# A nanobody against a helix and strand of a bacterial glycosyltransferase

The chemical problem at this site was to grip a largely polar surface without stranding charges or hydrogen-bonding groups as water was displaced. The target, a glycosyltransferase family A protein from Ligilactobacillus salivarius, presented an acidic, asparagine-bearing helix beside a strand, with basic side chains nearby. All structures and binding effects described here were computed, and none was measured.

Target sequence: MEGKISVIVLAHGDEKELIRCVDRILNQNYKDYELVVVSTYRNLELEEKANNNDLMTLYVRDVDKLEELRAYALNKADGDRVLFVEPNDFLIDE

Starting nanobody: QVQLVESGGGLVQAGGSLRLSCAASGRTFSIEAMGWFRQAPGKERESVAAIGVFSGITHYADSVKGRFTISRDNSKNTVYLQMNSLKPEDTAVYYCAANDSVDIRRISLYQYWGQGTQVTVSS

Computed backbone of the complex, before any changes:
Amino acid sequence: MEGKISVIVLAHGDEKELIRCVDRILNQNYKDYELVVVSTYRNLELEEKANNNDLMTLYVRDVDKLEELRAYALNKADGDRVLFVEPNDFLIDE
Amino acid sequence: QVQLVESGGGLVQAGGSLRLSCAASGRTFSIEAMGWFRQAPGKERESVAAIGVFSGITHYADSVKGRFTISRDNSKNTVYLQMNSLKPEDTAVYYCAANDSVDIRRISLYQYWGQGTQVTVSS
């Protein structure tokens, strides 16, 4: 069974950690995924990354609660499987 | 719900100009990108021009570069397409569209669509 993985990053903290997290995911050797980023804040570097990489989709949502961000991201994800990644989580370089 | 209303279409001679307008109304707070798409009879809908609402980043189809200009009112609710040096092959229904993600290029991400406005370029 062929399955696309939706990697979901919810950003509600440090911008530098978020950007590093996004960069690590996009640099993975494995490319059969989508990266869905939902951020509570606006960052032009992230917008440029999203517009320059078809694997990444960025949404900006001004909400206070993590569960609302999570629900929004799940509604936007197209993959058969979902992987949530926190910006400071340990990532596999693949 | 977001409603998009196009205006400014019509019949024009080759070499002429038209300016299309698209007004967005309703729950527009989530809109991050707006663009113009077109569909000629028997062809698939294609991107013409798009703009990031906050970033101001623009994208143009190769076939319209240098002739068409997309712009947006600072109010974030209206987008324009200035079409110069029109050719018969520009004849199509032009659709305004909007999208919740910051990605301006991918048609599959556009979720709000207007009804379209006909542009006809005669020789």

Numbering runs sequentially along each chain, without an antibody scheme. Each trial mutated the best design so far, called the reference.

Initially, the binder's CDR3 lay along the target strand, with Val102 making a backbone hydrogen bond to target Leu58. The binder's Glu32 in CDR1 and Phe54 in CDR2 both met target Arg42.

## The periphery and the helix end

In the first trial, S30D left predicted affinity essentially unchanged. In CDR1, Ser30 had only grazed target Arg61, whereas aspartate formed a salt bridge with it. Such pairs may repay little more than the cost of shedding water. The starting design remained the reference.

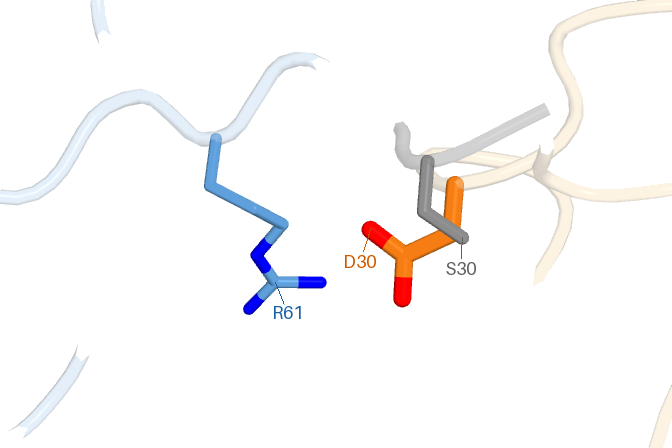
S30D beside target Arg61, with the old side chain gray, the new one orange and target residues blue. The close-ups each come from a single predicted structure, whose polar contacts are dashed; the description keeps to bonds found in a majority of the models.

F54W + I57V + D103K + I104L was predicted to impair binding and was dropped. Lys103 replaced an aspartate uncomfortably near target Asp54 and hydrogen-bonded to the backbone of target Ala50, Asn53 and Met56. Leu104 added packing on target Asn51, Trp54 stayed on Arg42, and Val57 made little contact. However, binder Arg106 lost its bond to Met56 and Leu109 left target Thr57. Lysine may have competed with Arg106, but no mutation could be blamed individually.

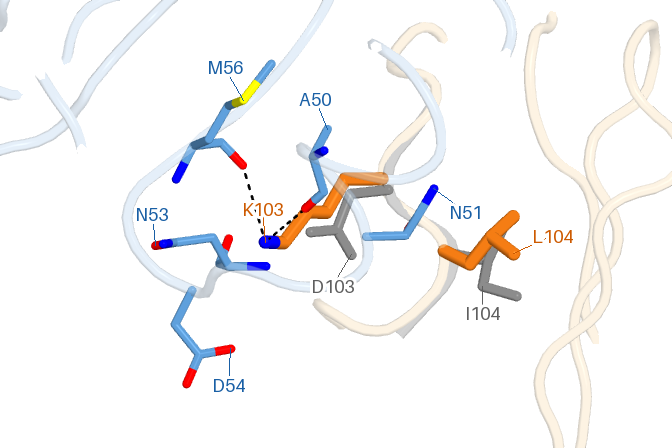
D103K + I104L with target Ala50, Asn51, Asn53, Asp54 and Met56.

## CDR3 along the strand

D100F decreased predicted affinity. The binder's Asp100 had rested against target Tyr59 and paired with Lys76; with phenylalanine, no reliable pose emerged. A ring cannot replace that salt bridge, which suggested that the carboxylate mattered. The mutation was discarded.

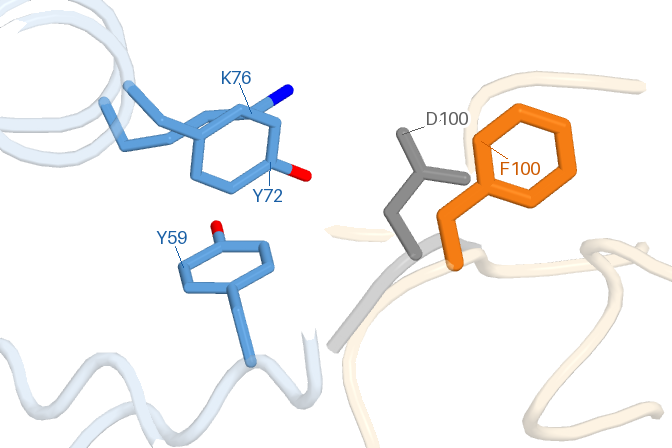
D100F near target Tyr59, Tyr72 and Lys76.

R105A + R106H was predicted to bind far worse and was also rejected, with the binder's placement uncertain. Arg105 had merely brushed target Asn51, but Arg106 had hydrogen-bonded to target Thr57 and the backbone of Asp54 and Met56. Histidine lacks arginine's reach and array of donors, making it the likelier culprit, although neither mutation was tested alone.

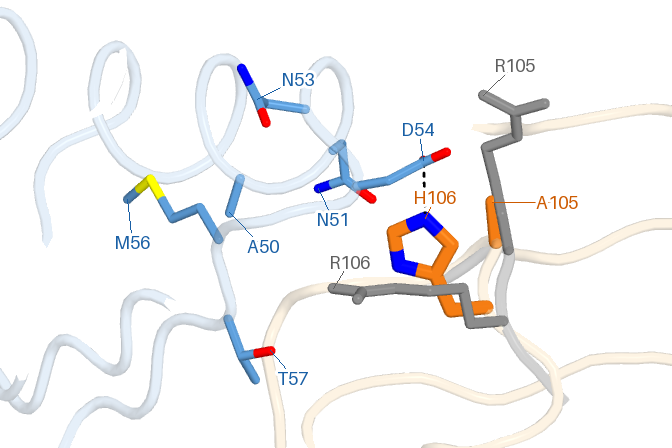
R105A + R106H with target Ala50, Asn51, Asn53, Asp54, Met56 and Thr57.

## CDR2 and the Arg42 loop

V53W + F54N + I57M + Q111D was predicted to be harmless but offered no advantage, so the reference stood. Asn54 still lay against target Arg42, suggesting that a ring was not essential there. Met57 reached target Asn51 more fully than isoleucine had, while binder positions 53 and 111 stayed peripheral.

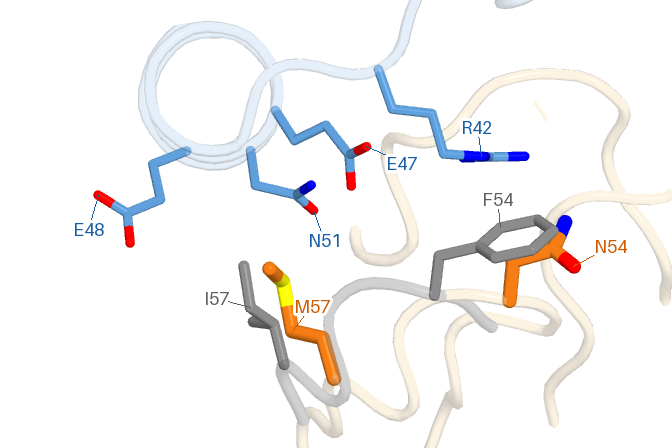
F54N + I57M near target Arg42, Glu47, Glu48 and Asn51.

Predicted affinity fell sharply with E32Y + F54I + I57N + S101Y, which was set aside. The mutations removed Glu32's salt bridge to target Arg42, altered the CDR2 surface and put a bulky ring where Ser101 had fitted against target Tyr59. Lost charge pairing or crowding could have been responsible, but no dependable pose was available to distinguish them.

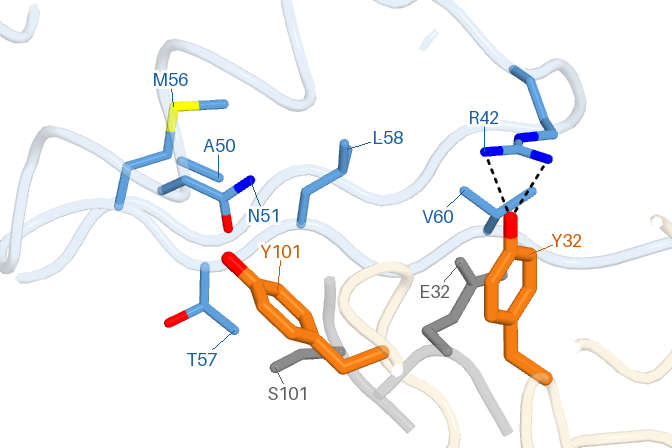
E32Y + S101Y with target Arg42, Ala50, Asn51 and nearby strand residues.

## CDR3 between helix and strand

F29I + D103Y proved far inferior by the score, gave no trustworthy pose and was dropped. Removing Asp103 should have eased repulsion from target Asp54, but a rigid tyrosine may not have fitted. Alternatively, Phe29, which hardly met target Arg61, may have supported CDR1.

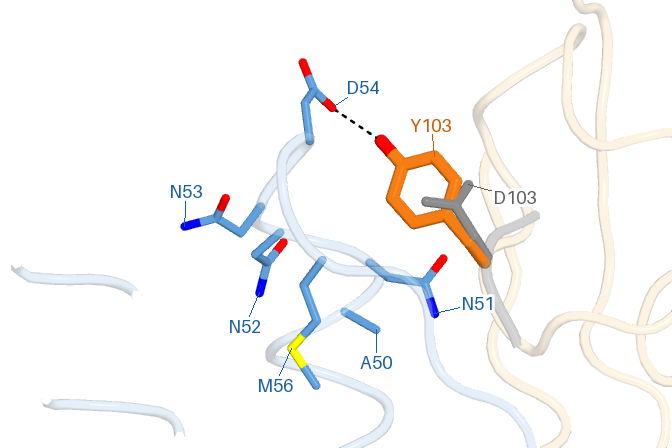
D103Y beside target Ala50 through Asp54 and Met56.

V102A was predicted to improve binding and became the reference. Alanine kept valine's packing on target Glu47 and Leu58 and its backbone hydrogen bonds to Asn51 and Leu58, while binder Asp100 lost its packing on Tyr59. These contacts did not explain the gain; perhaps the smaller side chain let the loop settle with less strain.

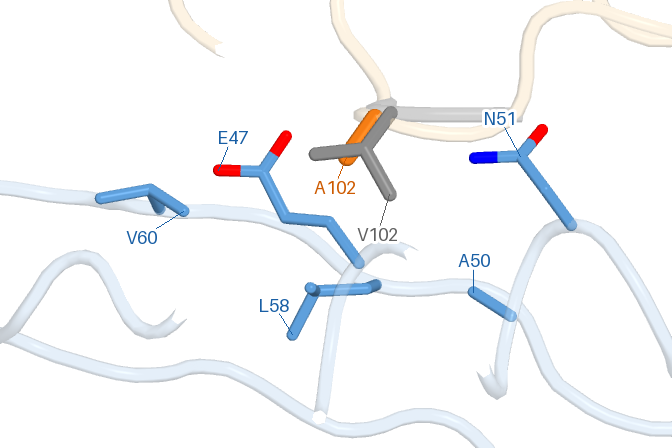
V102A among target Glu47, Ala50, Asn51, Leu58 and Val60.

Predicted affinity increased with S30D + G52I + I57M + D103M, and the whole set was carried forward. In the reference, Asp103 had packed only on target Thr57; flexible, nonpolar methionine also covered Ala50, Asn51 and Leu58. Ile52 gave CDR2 a new contact with target Glu47, Met57 extended its packing to Asn51, and Asp30 paired with Arg61. Binder Arg105 traded a salt bridge with target Asp54 for a hydrogen bond to Asn52. Added nonpolar burial was a plausible cause, though the credit could not be divided.

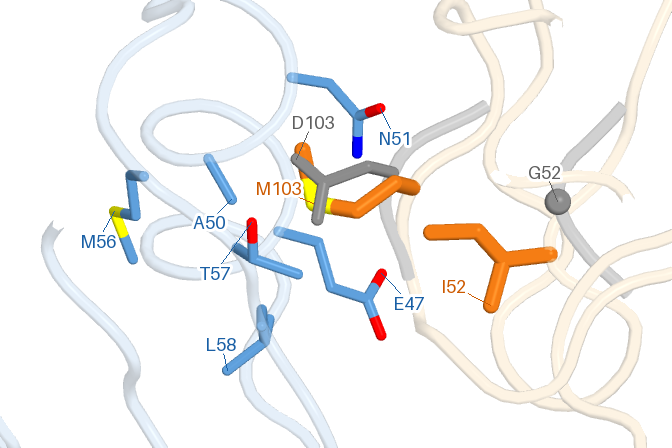
G52I + D103M against target Glu47, Ala50, Asn51, Met56, Thr57 and Leu58.

## Around the CDR3 contact patch

S101T + I107R was predicted to be very harmful and was not kept. Threonine retained serine's contact with target Tyr59 and added Thr57, while binder position 107 made no steady contact before or after. The contacts offered no explanation, though branching at 101 or new charge at 107 might have disturbed CDR3.

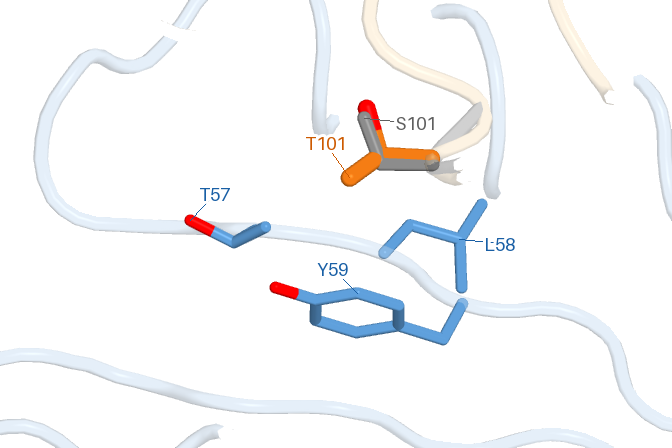
S101T beside target Thr57, Leu58 and Tyr59.

With A33V, predicted affinity hardly moved, and the reference was retained. Neither side chain at this CDR1 position steadily touched the target. Packing on target Asn51 shifted from binder Met57 to Ile104, apparently an even exchange.

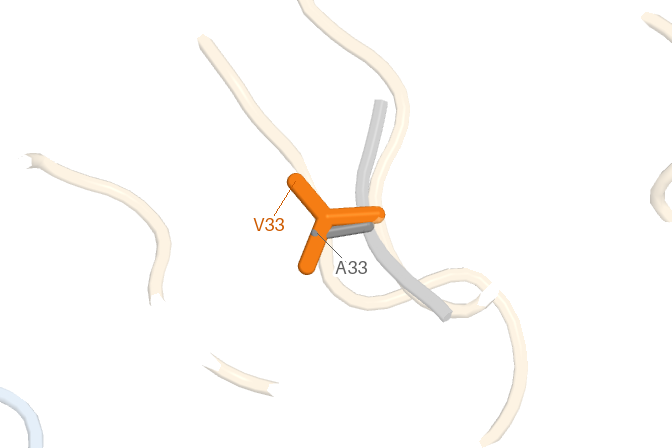
A33V, with no target residue close enough to be drawn.

A33V + I104L was predicted to bind better and became the reference. Leu104 kept isoleucine's backbone hydrogen bond to target Asn51 and packed against that residue, as Met57 withdrew from it. Since A33V alone had been neutral, leucine probably supplied the gain, at least alongside Val33. Its branch lies farther from the backbone and may have fitted Asn51 more comfortably. Its earlier appearance in a losing set had not tested it separately.

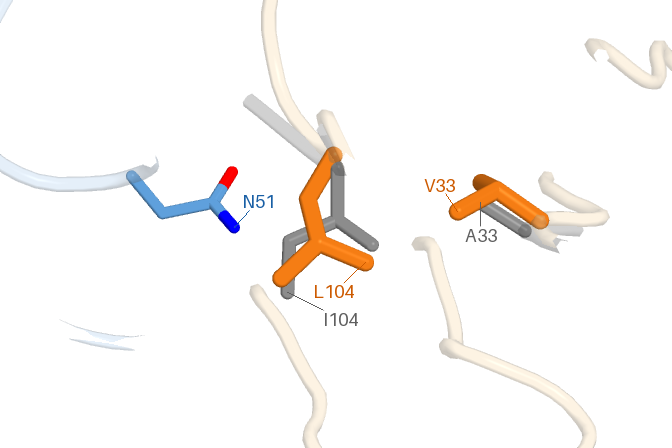
A33V + I104L, with target Asn51 drawn.

## The strand edge and its charged neighbors

D30Y + E32D + A102P + L104G was predicted to impair binding severely and was rejected, with no credible pose. Proline has no amide hydrogen to donate and could have disrupted Ala102's backbone bonding to the target. The set also removed the acid facing target Arg61, shortened the one facing Arg42 and stripped the side chain from against Asn51.

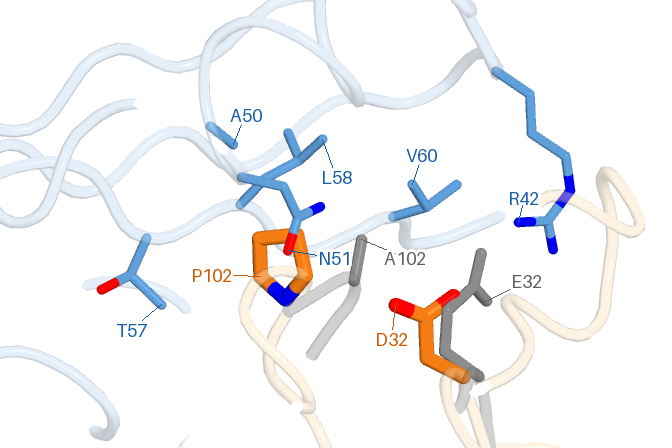
A102P + E32D laid onto the earlier design's pose, near target Arg42, Ala50, Asn51, Thr57, Leu58 and Val60.

S101G came out level by the score and was not adopted. Glycine largely gave up serine's contact with target Tyr59, but binder Met103 moved onto that ring, leaving Ala50 and Asn51, and Arg106 rearranged its contacts. These shifts may have compensated for the missing side chain.

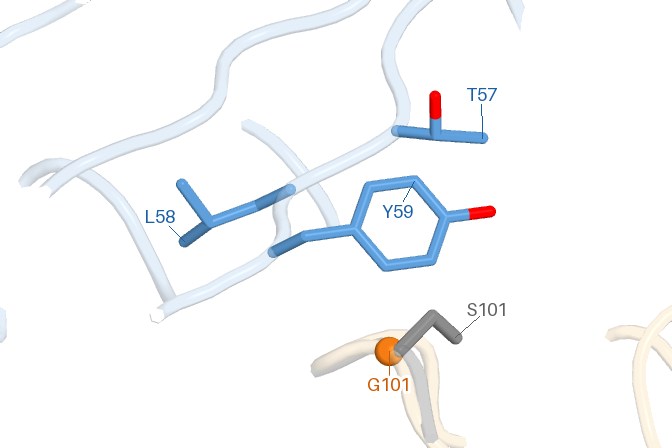
S101G beside target Thr57, Leu58 and Tyr59.

For E32N + F54G + A102D + M103S, predicted affinity decreased steeply, and the reference stood. Asp102 preserved the backbone bonds and paired with target Arg42, but sat near the like-charged Glu47. Asn32 and Gly54 scarcely reached Arg42, and Ser103 surrendered methionine's broad packing. The new salt bridge apparently could not offset these losses.

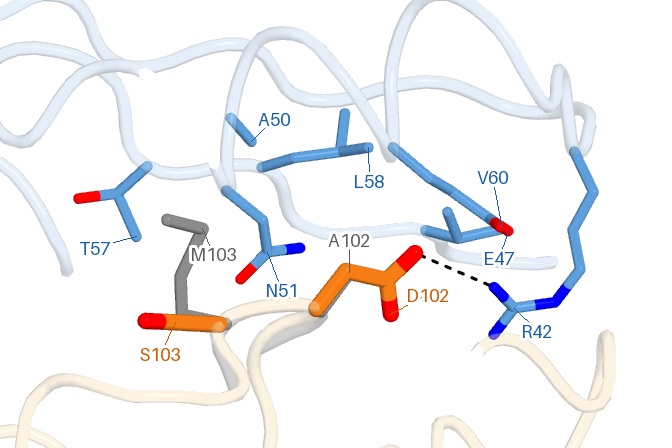
A102D + M103S with target Arg42, Glu47, Ala50, Asn51, Thr57, Leu58 and Val60.

F54Y + L109I was inferior by the score and was discarded. Tyrosine lay on target Arg42 as phenylalanine had, and isoleucine, like leucine, only skimmed target Thr57 and Tyr59. Nothing in the contacts accounted for the decline.

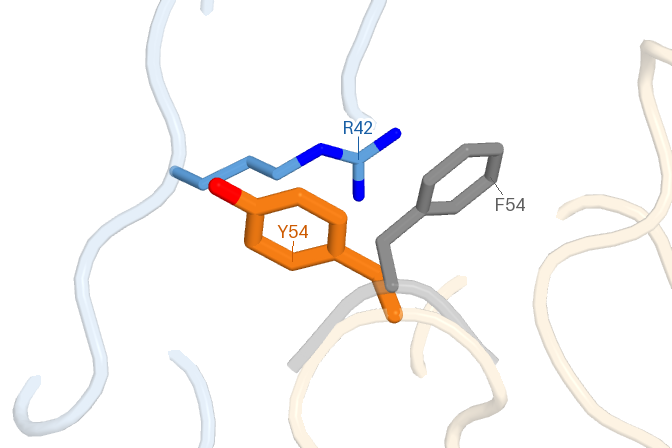
F54Y against target Arg42.

## The complete interface

The best design came from trial 12 and carried S30D + A33V + G52I + I57M + V102A + D103M + I104L. It was predicted to bind far better than the start, with a confidently modelled interface.

Final nanobody: QVQLVESGGGLVQAGGSLRLSCAASGRTFDIEVMGWFRQAPGKERESVAAIIVFSGMTHYADSVKGRFTISRDNSKNTVYLQMNSLKPEDTAVYYCAANDSAMLRRISLYQYWGQGTQVTVSS

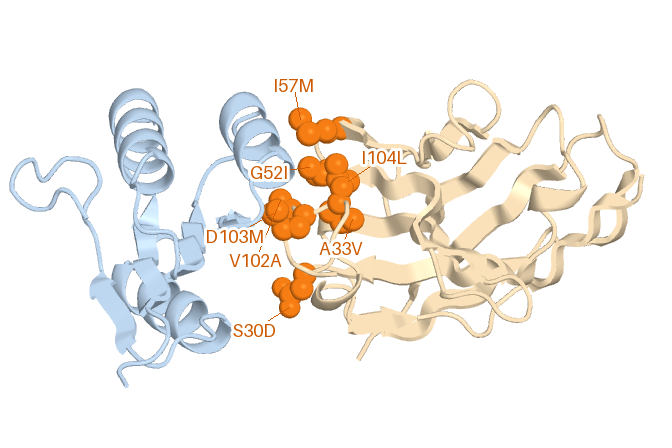
The final complex, with the target pale blue, the binder pale orange and side chains differing from the start as orange spheres.

The predictions favored a CDR3 whose backbone bonded to target Leu58 and Asn51, with a small residue at 101, alanine at 102, methionine at 103 between helix and strand, and leucine at 104 against Asn51. Flanking this core, binder Asp100 engaged target Tyr72 and Lys76, and Arg106 bonded to Met56 and Thr57. The favored CDR2 laid nonpolar Ile52 and Met57 on the helix glutamates and Phe54 on Arg42. Binder Glu32 and Asp30 paired with target Arg42 and Arg61, although the latter pairing did little alone.

The clearest change to avoid was replacing the acid at 100 with a nonpolar ring. From combined mutations, the predictions also argued more tentatively against bulk or branching at 101, proline or aspartate at 102, tyrosine, lysine or serine at 103, and loss of Glu32 or Arg106.